Fitting a helical minibinder to FlgN

An arginine juts from a loop of FlgN, a flagellar protein from Pseudomonadaceae, at a site otherwise built almost entirely of helices. Facing that site is a 72-residue minibinder with two helices of its own. All structures and outcomes here come from computer prediction, and none has been measured.

Target: MQDLNAIIERTLEHGRQFIELLDQELAALSARDLQQLDTLVAAKAPAIEALSQLDSALTSYCQSQGLAATGELERHIHDTHGEALHTQYRELLQALQQCREANERNARLVHHNQHVTVRLLDMLRNQGEPSSNLYDRLGQIHGSQGRPLSKA

Starting binder: MPDSFFEEVIFIKKIYFLNNKTYIAMMRMLLKFVEESEGSEEGESIKKAIEESFDEMDKYVEEIKEEDEEEQ

The predicted pose of the binder on its target:
């Protein structure tokens, strides 16, 4: 059912694919390529879901084998599955660490750019915006930021 | 319920990675506002403020790239 070789191979594949998406996202953020960012939003969600499902599959495998920790899994692989799978498992660990680092990198950039954009929009609002439509659109983007006073 | 087997997957899932939709919407509104203000004296001041903000973004990208190079 859940073959350990397949779980490791698929997790490594999805991890490497996710790294590629994150590098594309960095490039799109740097270029302010908003259409590409939309495309990447759609691509990242199923990629994260796939990694989560494979992580759960590995957890279930370890439980079925009485393995309590990641160190026990690596030794289990070394002892029972041979050097090829052990090497692939180490590549998987490296790929997941790279995914985490790239995701954190991109999150910092998005957060920074978002903060700069909000600050700029706030400055434009305070300078007496040239068009009243901008205030209406800002309200829609941020949700009902200017909600009416509570009912009496 | 057991934690995720890989700590990295936990962090990927927990990181709020998606303010891209909010950022994208705000940027589209900003760029449209610039188009509507083009050619006015007020529009030129707005354009300069936007350019300074984009320079701030570009500078941060360079800081992120330097961090990646130091890790190698």
């Amino acid at each position: 059912m859940q073959d350990l070789n397949a779980i490791i191979e698929r997790t490594l594949e999805h991890g490497r694919q996710f790294i590629e998406l994150l590098d594309q996202e960095l490039a799109a953020l740097s270029a302010r390529d908003l259409q590409q960012l939309d495309t990447l939003v759609a691509a990242k969600a199923p990629a994260i879901e796939a990694l989560s499902q494979l992580d759960s599959a590995l957890t279930s495998y370890c439980q079925s084998q009485g393995l309590a920790a990641t160190g026990e899994l690596e030794r289990h692989i070394h002892d029972t599955h041979g050097e090829a799978l052990h090497t692939q498992y180490r590549e998987l660990l490296q790929a997941l660490q790279q995914c985490r680092e790239a995701n954190e990198r991109n999150a910092r950039l998005v957060h920074h750019n978002q903060h700069v954009t909000v600050r700029l929009l706030d400055m434009l609002r305070n300078q007496g915006e040239p068009s009243s439509n901008l205030y209406d659109r800002l309200g829609q983007i941020h949700g009902s930021q200017g909600r009416p006073l509570s009912k009496a | 319920m057991p934690d995720s087997f890989f700590e990295e997957v936990i962090f990927i899932k927990k990181i709020y990675f998606l303010n891209n939709k909010t950022y994208i919407a705000m940027m589209r509104m900003l760029l449209k506002f610039v188009e509507e203000s083009e050619g006015s004296e007020e529009g030129e001041s707005i354009k300069k403020a936007i350019e300074e903000s984009f320079d701030e973004m570009d500078k941060y990208v360079e800081e992120i790239k330097e961090e990646d190079e130091e890790e190698q």

Each mutant is made from the best design so far, and its edits are kept only if predicted affinity increases. Edits are always in the binder, and the residues they touch belong to FlgN.

Problem: What happens with Ala49→Leu/Glu69→Asp? Ala49 grazes the target's Leu120, and Glu69 has no lasting contact.

Solution: Predicted affinity is about the same. Leu49 brushes both Leu120 and Leu124, probably too lightly to matter, and Asp69 finds no partner.

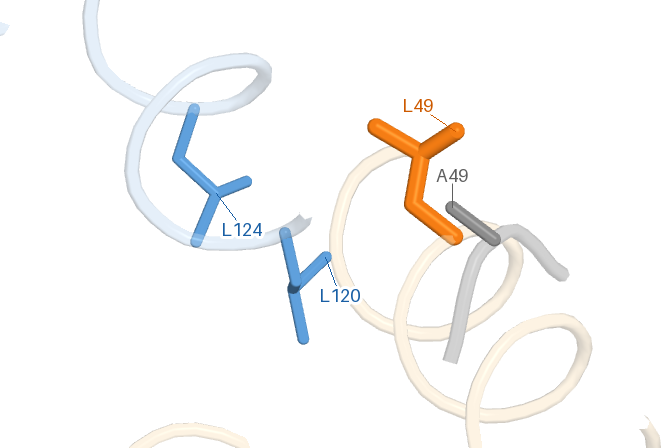
Ala49→Leu near Leu120 and Leu124, with the old side chain gray, the new one orange and target residues blue. Here and below, any dashes link polar atoms that lie close in one sampled model; the description keeps to bonds found in a majority of the models.

Problem: How does Leu31→Arg/Asp58→Trp fare? Leu31 skims the target's Leu34, while Asp58 forms a salt bridge with the loop arginine, Arg32.

Solution: Predicted affinity decreases sharply. The complex cannot be modelled with confidence, so the new contacts are unknown. Tryptophan cannot pair with Arg32 as an acid does, and an added arginine nearby might repel it, but either edit could be responsible.

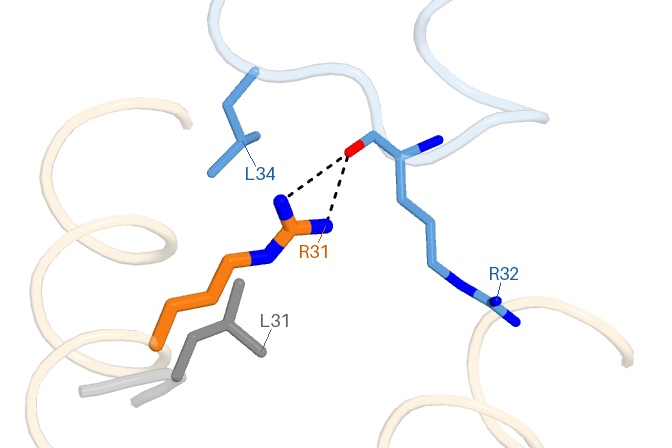
Leu31→Arg near the target's Arg32 and Leu34.

Problem: What about Leu30→Pro/Phe54→Tyr? Leu30 rests against the target's Leu120 and Leu121, and Phe54 against Arg32.

Solution: Predicted affinity hardly moves. The binder repositions, with Pro30 meeting Val116, Thr117 and Leu120, and Tyr54 keeping Arg32 while adding Val116. Proline usually strains a helix, so the new contacts may be offsetting a cost.

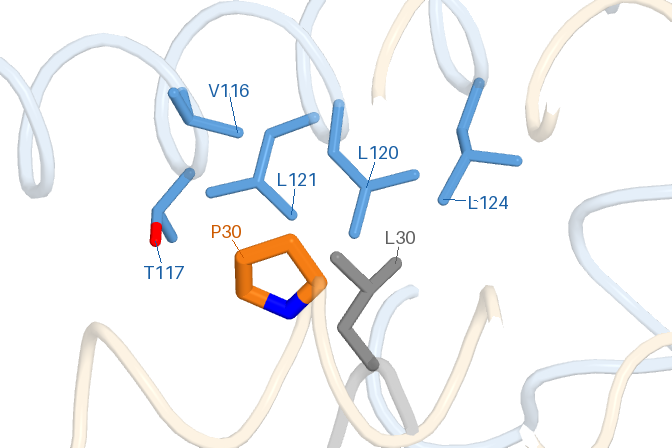
Leu30→Pro with the target's Val116, Thr117, Leu120 and Leu121.

Problem: What does Ser4→His/Glu7→Gln do? Ser4 hydrogen-bonds to the target's Asp55, and Glu7 just reaches Arg100.

Solution: There is no real change in predicted affinity. Neither new residue holds a contact, suggesting that these polar interactions contribute little.

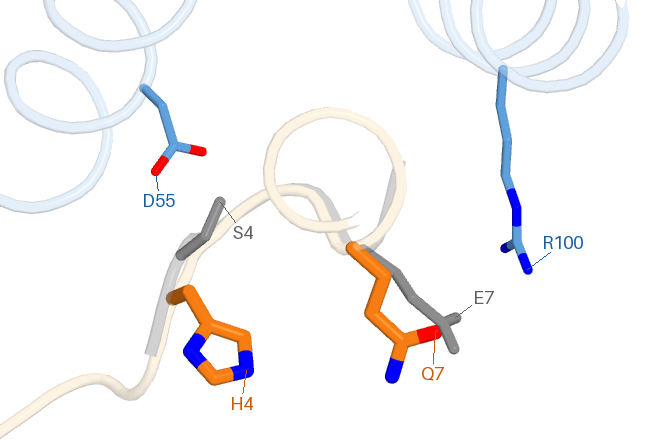
Ser4→His/Glu7→Gln near the target's Asp55 and Arg100.

Problem: Where does Glu36→Lys/Glu56→Leu lead? Glu36 grazes the target's Arg137, while Glu56 lies against Val116 and forms a salt bridge with Arg119.

Solution: Predicted affinity decreases. Lys36 has no steady partner, and Leu56 makes only a backbone hydrogen bond to His112. The lost salt bridge is a plausible cause, though a lysine near Arg137 could also be unwelcome.

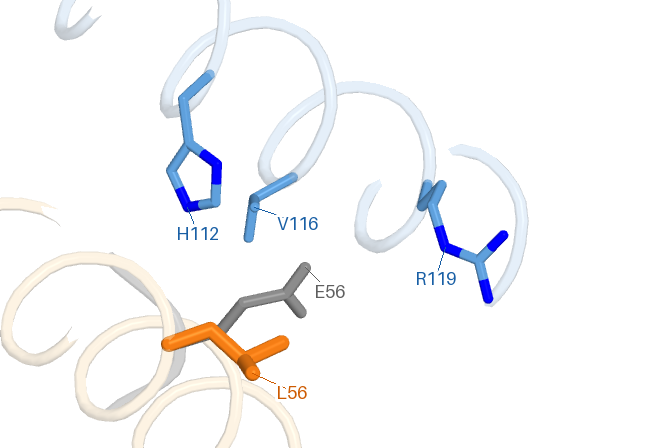
Glu56→Leu with the target's His112, Val116 and Arg119.

Problem: What follows from Glu7→Tyr/Arg28→His? Glu7 skims the target's Arg100, and Arg28 touches Leu34 and pairs with Asp38.

Solution: Predicted affinity holds steady. Tyr7 makes no lasting contact, and His28 keeps Leu34 but loses Asp38. This salt bridge appears dispensable, perhaps because water competes well for the charges.

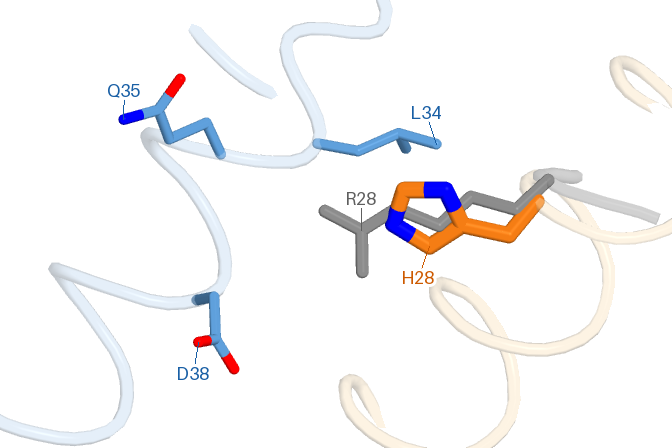
Arg28→His beside the target's Leu34, Gln35 and Asp38.

Problem: How about Phe6→Trp/Glu56→Gln? Phe6 sits among the target's Leu58, Leu92, Leu93 and Leu96, its backbone bonded to Asp55. Glu56 has Val116 and Arg119 as partners.

Solution: The result is a decrease in predicted affinity. The binder shifts, placing Trp6 against Thr11, Asp55, Leu58 and Leu96, while Gln56 only brushes His112 and Val116. Glutamine has glutamate's shape without its charge, which points to the Arg119 bridge, although the larger ring may share the blame.

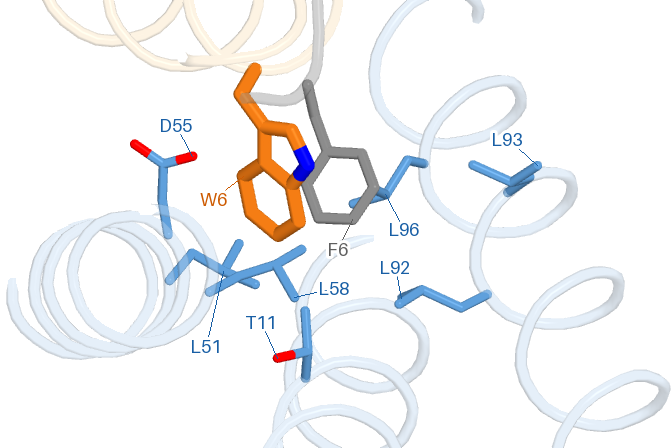
Phe6→Trp with the target's Thr11, Asp55, Leu58 and Leu96.

Problem: What comes of Phe6→Tyr/Glu56→Ala? Again, Phe6 starts in the target's leucine cluster, and Glu56 at Val116 and Arg119.

Solution: Predicted affinity decreases here too. Tyr6 holds no contact, and Ala56 merely grazes His112. Both positions lose their partners, so the cost cannot be assigned to one.

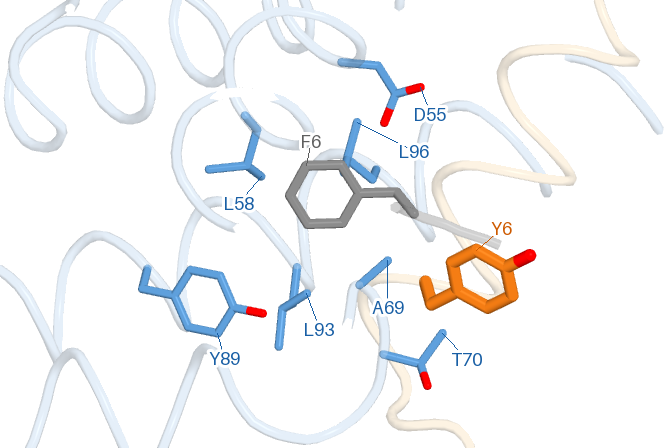
Phe6→Tyr near the target's Asp55, Leu58, Leu93 and Leu96.

Problem: What is the effect of Asn20→Leu/Met26→Leu? Asn20 hydrogen-bonds to the target's Glu25 and touches Val41. Met26 lies along Gln114, Thr117, Val118 and Leu121.

Solution: Predicted affinity increases, and this mutant becomes the best design so far. Leu20 keeps Val41 without the hydrogen bond, Leu26 keeps Gln114 and Val118, and the binder's Thr22 and Met27 pick up Gln114 and Thr117, respectively. Leucine favors a helix more than asparagine does and better suits a valine neighbor, which may explain the gain, but neither edit is tested alone.

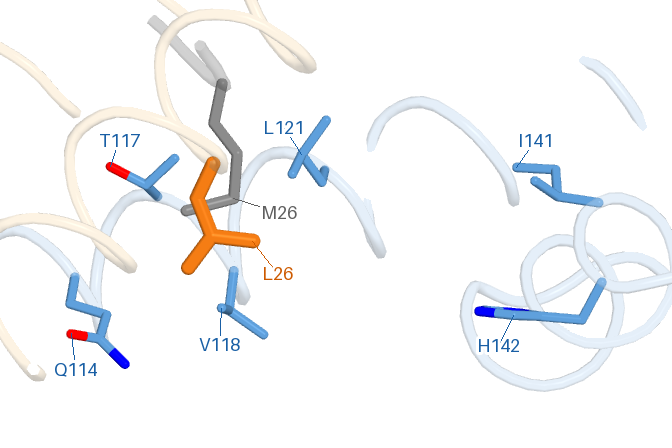
Met26→Leu with the target's Gln114, Thr117, Val118 and Leu121.

Problem: What happens with Ile12→Glu/Phe54→Leu? Ile12 now nestles among the target's Phe18, Ile48, Cys99 and Asn103, and Phe54 leans on Arg32.

Solution: Predicted affinity stays roughly level. Glu12 keeps Ile48 and forms a salt bridge with Lys44, while the binder's Val9 takes over Phe18 and Cys99, which may compensate for the missing isoleucine. Leu54 still meets Arg32, so a ring seems optional there.

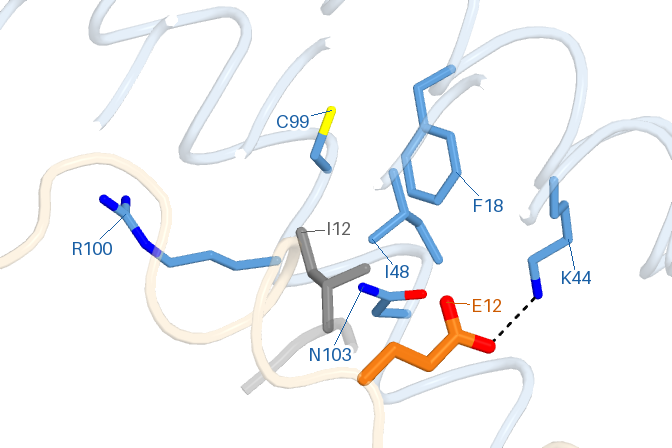
Ile12→Glu with the target's Phe18, Lys44, Ile48 and Cys99.

Problem: How does Ile24→Val/Glu42→Gln turn out? Ile24 contacts the target's Leu37, and Glu42 skims Gln127.

Solution: Predicted affinity is essentially unchanged. Both replacements keep the same partners, so the smaller valine apparently offers Leu37 enough nonpolar surface.

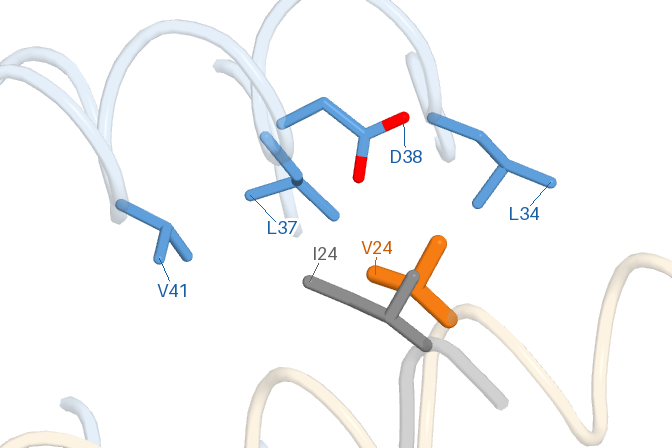
Ile24→Val near the target's Leu34, Leu37 and Val41.

Problem: What about Phe17→Ala/Met27→Asn? Phe17 rests on the target's Val41, and Met27 spans Leu34 and Thr117.

Solution: A large decrease in predicted affinity follows. Ala17 has no steady contact, and Asn27 keeps Leu34 but loses Thr117. Both edits remove hydrophobic bulk from the binder's first helix, probably leaving the interface less well filled.

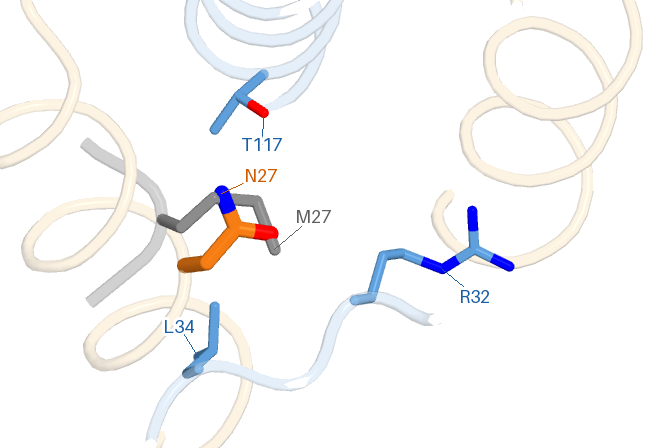
Met27→Asn with the target's Arg32, Leu34 and Thr117.

Problem: What does Ser53→Ala/Glu66→Thr bring? Ser53 brushes the target's Val116 and Leu120, and Glu66 has no regular partner.

Solution: Predicted affinity remains much as it was. Ala53 makes the same light contacts and Thr66 makes none, as might be expected at the margins of an interface.

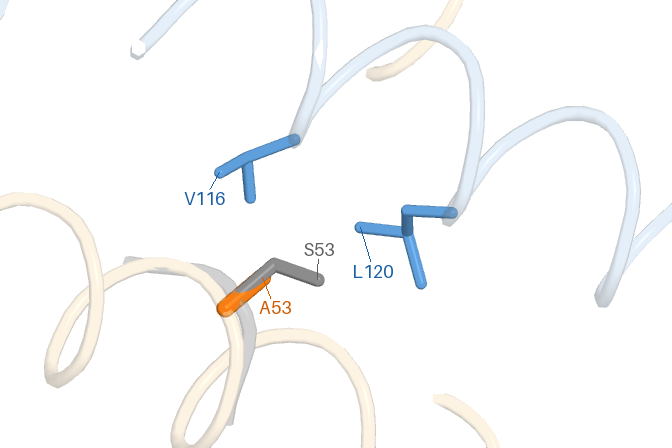
Ser53→Ala beside the target's Val116 and Leu120.

Problem: How does Phe6→Met/Glu56→Asn fare? Phe6 now lies against the target's Asp55, and Glu56 still meets Val116 and Arg119.

Solution: Predicted affinity decreases. Met6 reaches Thr11, Leu51, Asp55 and Leu96, while Asn56 trades glutamate's partners for a hydrogen bond to His112. Every mutant lacking Glu56 has a lower predicted affinity, making it the likelier cause, though each carries a second edit.

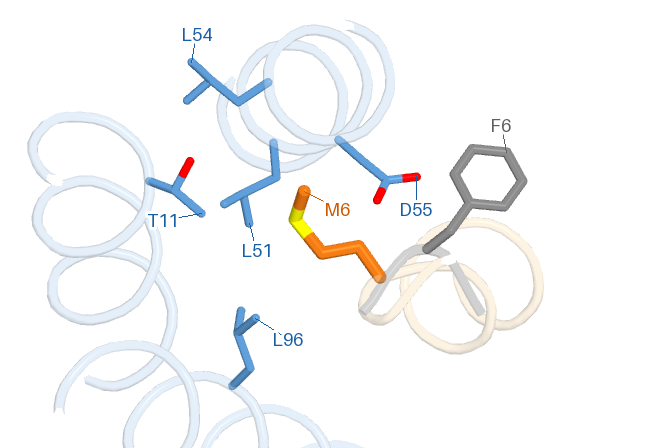
Phe6→Met with the target's Thr11, Leu51, Asp55 and Leu96.

Problem: What comes of Phe5→Gln/Tyr60→Gln? Phe5 sits against the target's Leu58, and Tyr60 against Leu109 and His112.

Solution: Predicted affinity decreases steeply. The binder moves, Gln5 only grazes Gln97, and Gln60 keeps Leu109 but loses His112. Glutamine probably covers these leucine-bearing surfaces less well than a broad aromatic ring.

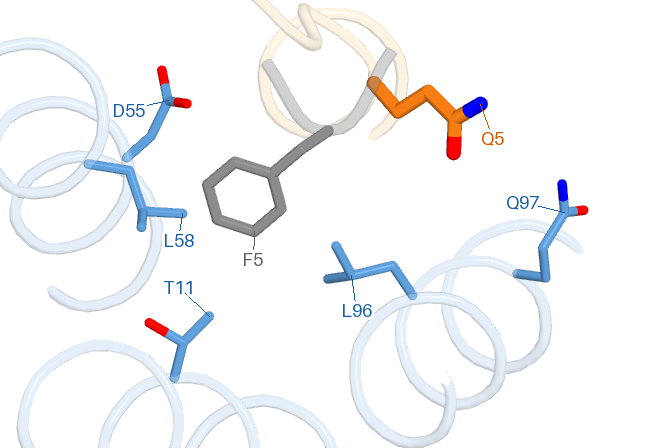
Phe5→Gln near the target's Leu58, Leu96 and Gln97.

Problem: What happens with Phe5→Lys/Asp58→Leu? Phe5 touches the target's Leu58, and the binder's Asp58 pairs with Arg32.

Solution: This mutant also shows a large decrease in predicted affinity. Lys5 lies against Leu93, and the binder's new Leu58 just skims Ser30 and Arg32. Both positions figure in earlier steep declines, so the lost ring and the lost salt bridge are each suspect.

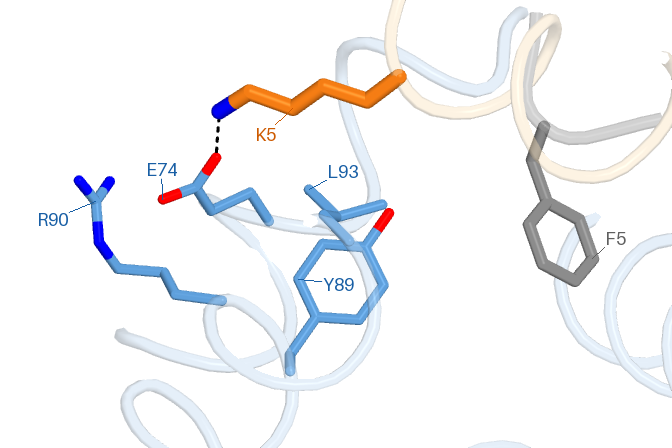
Phe5→Lys near the target's Tyr89, Arg90 and Leu93, with the old binder laid onto the new pose.

Problem: Where does Phe6→Lys/Glu69→Asp lead? Phe6 rests on the target's Asp55, and Glu69 has no lasting contact.

Solution: Predicted affinity increases, giving a new best design so far. Lys6 stays against Asp55 and Asp69 remains free. The binder shifts, and its Met1 settles against Leu51 and Leu54, with a backbone hydrogen bond to Asp55. Lysine may suit an acidic neighbor, although no salt bridge appears. Glu69→Asp also occurs in a neutral mutant, hinting that Lys6 matters more.

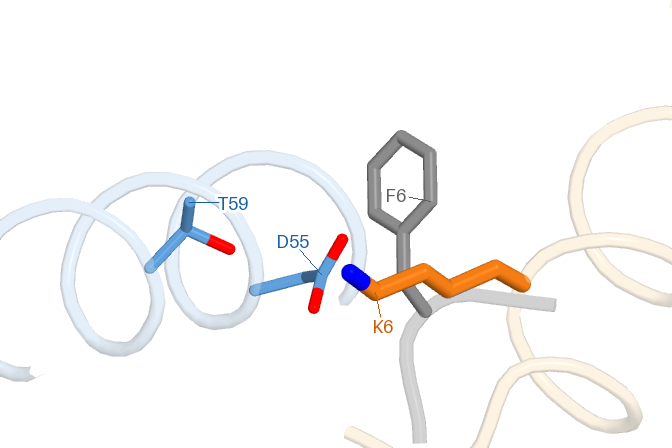
Phe6→Lys with the target's Asp55 and Thr59.

Problem: What is the effect of Ser4→Asp/Phe5→Leu? In the current pose, Ser4 touches the target's Arg100 and Phe5 touches Leu96.

Solution: Predicted affinity decreases. Asp4 only brushes Arg100, Leu5 moves to Asp55, and the binder's Met1 loses its hold on Leu51, Leu54 and Asp55. The phenylalanine may help seat this end of the helix, though Asp4 could also disturb it.

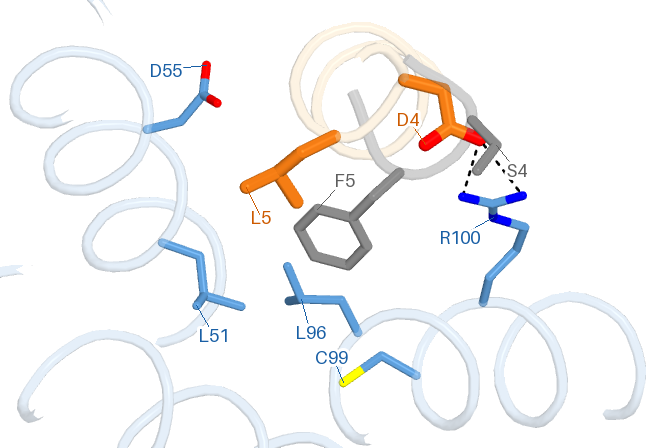
Ser4→Asp/Phe5→Leu near the target's Leu51, Asp55, Leu96 and Arg100.

The best design overall carries Phe6→Lys/Asn20→Leu/Met26→Leu/Glu69→Asp. Its predicted affinity is higher than that of the start, and its interface is modelled with confidence.

Final binder: MPDSFKEEVIFIKKIYFLNLKTYIALMRMLLKFVEESEGSEEGESIKKAIEESFDEMDKYVEEIKEEDDEEQ

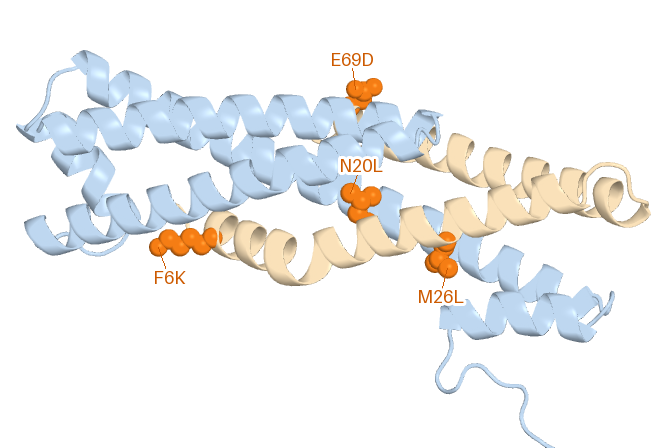
The whole final complex, with the target pale blue, the binder pale orange and the side chains that differ from the start as orange spheres.

What does FlgN want from a binder? With the caution that every edit comes paired with another, the predictions favor a long hydrophobic face. On the binder's first helix, that means phenylalanine at 5 near the target's Leu96, phenylalanine at 17 against Lys44, Ala45 and Ile48, and methionine at 27 beside Leu34. Leucines at 20 and 26 meet the target's Val41 and Leu121, and lysine is favored at 6, next to Asp55.

On the second helix, the predictions favor tyrosine at 60 against the target's Leu109 and His112, aspartate at 58 for Arg32, and glutamate at 56. That glutamate touches Val116 in the final model, although its earlier bridge to Arg119 is no longer seen. Binder positions 7, 24, 28, 49, 53 and 54 look more forgiving. The changes to avoid are neutralizing the acids at 56 and 58, replacing Phe5, and putting small or polar side chains at 17, 27 and 60.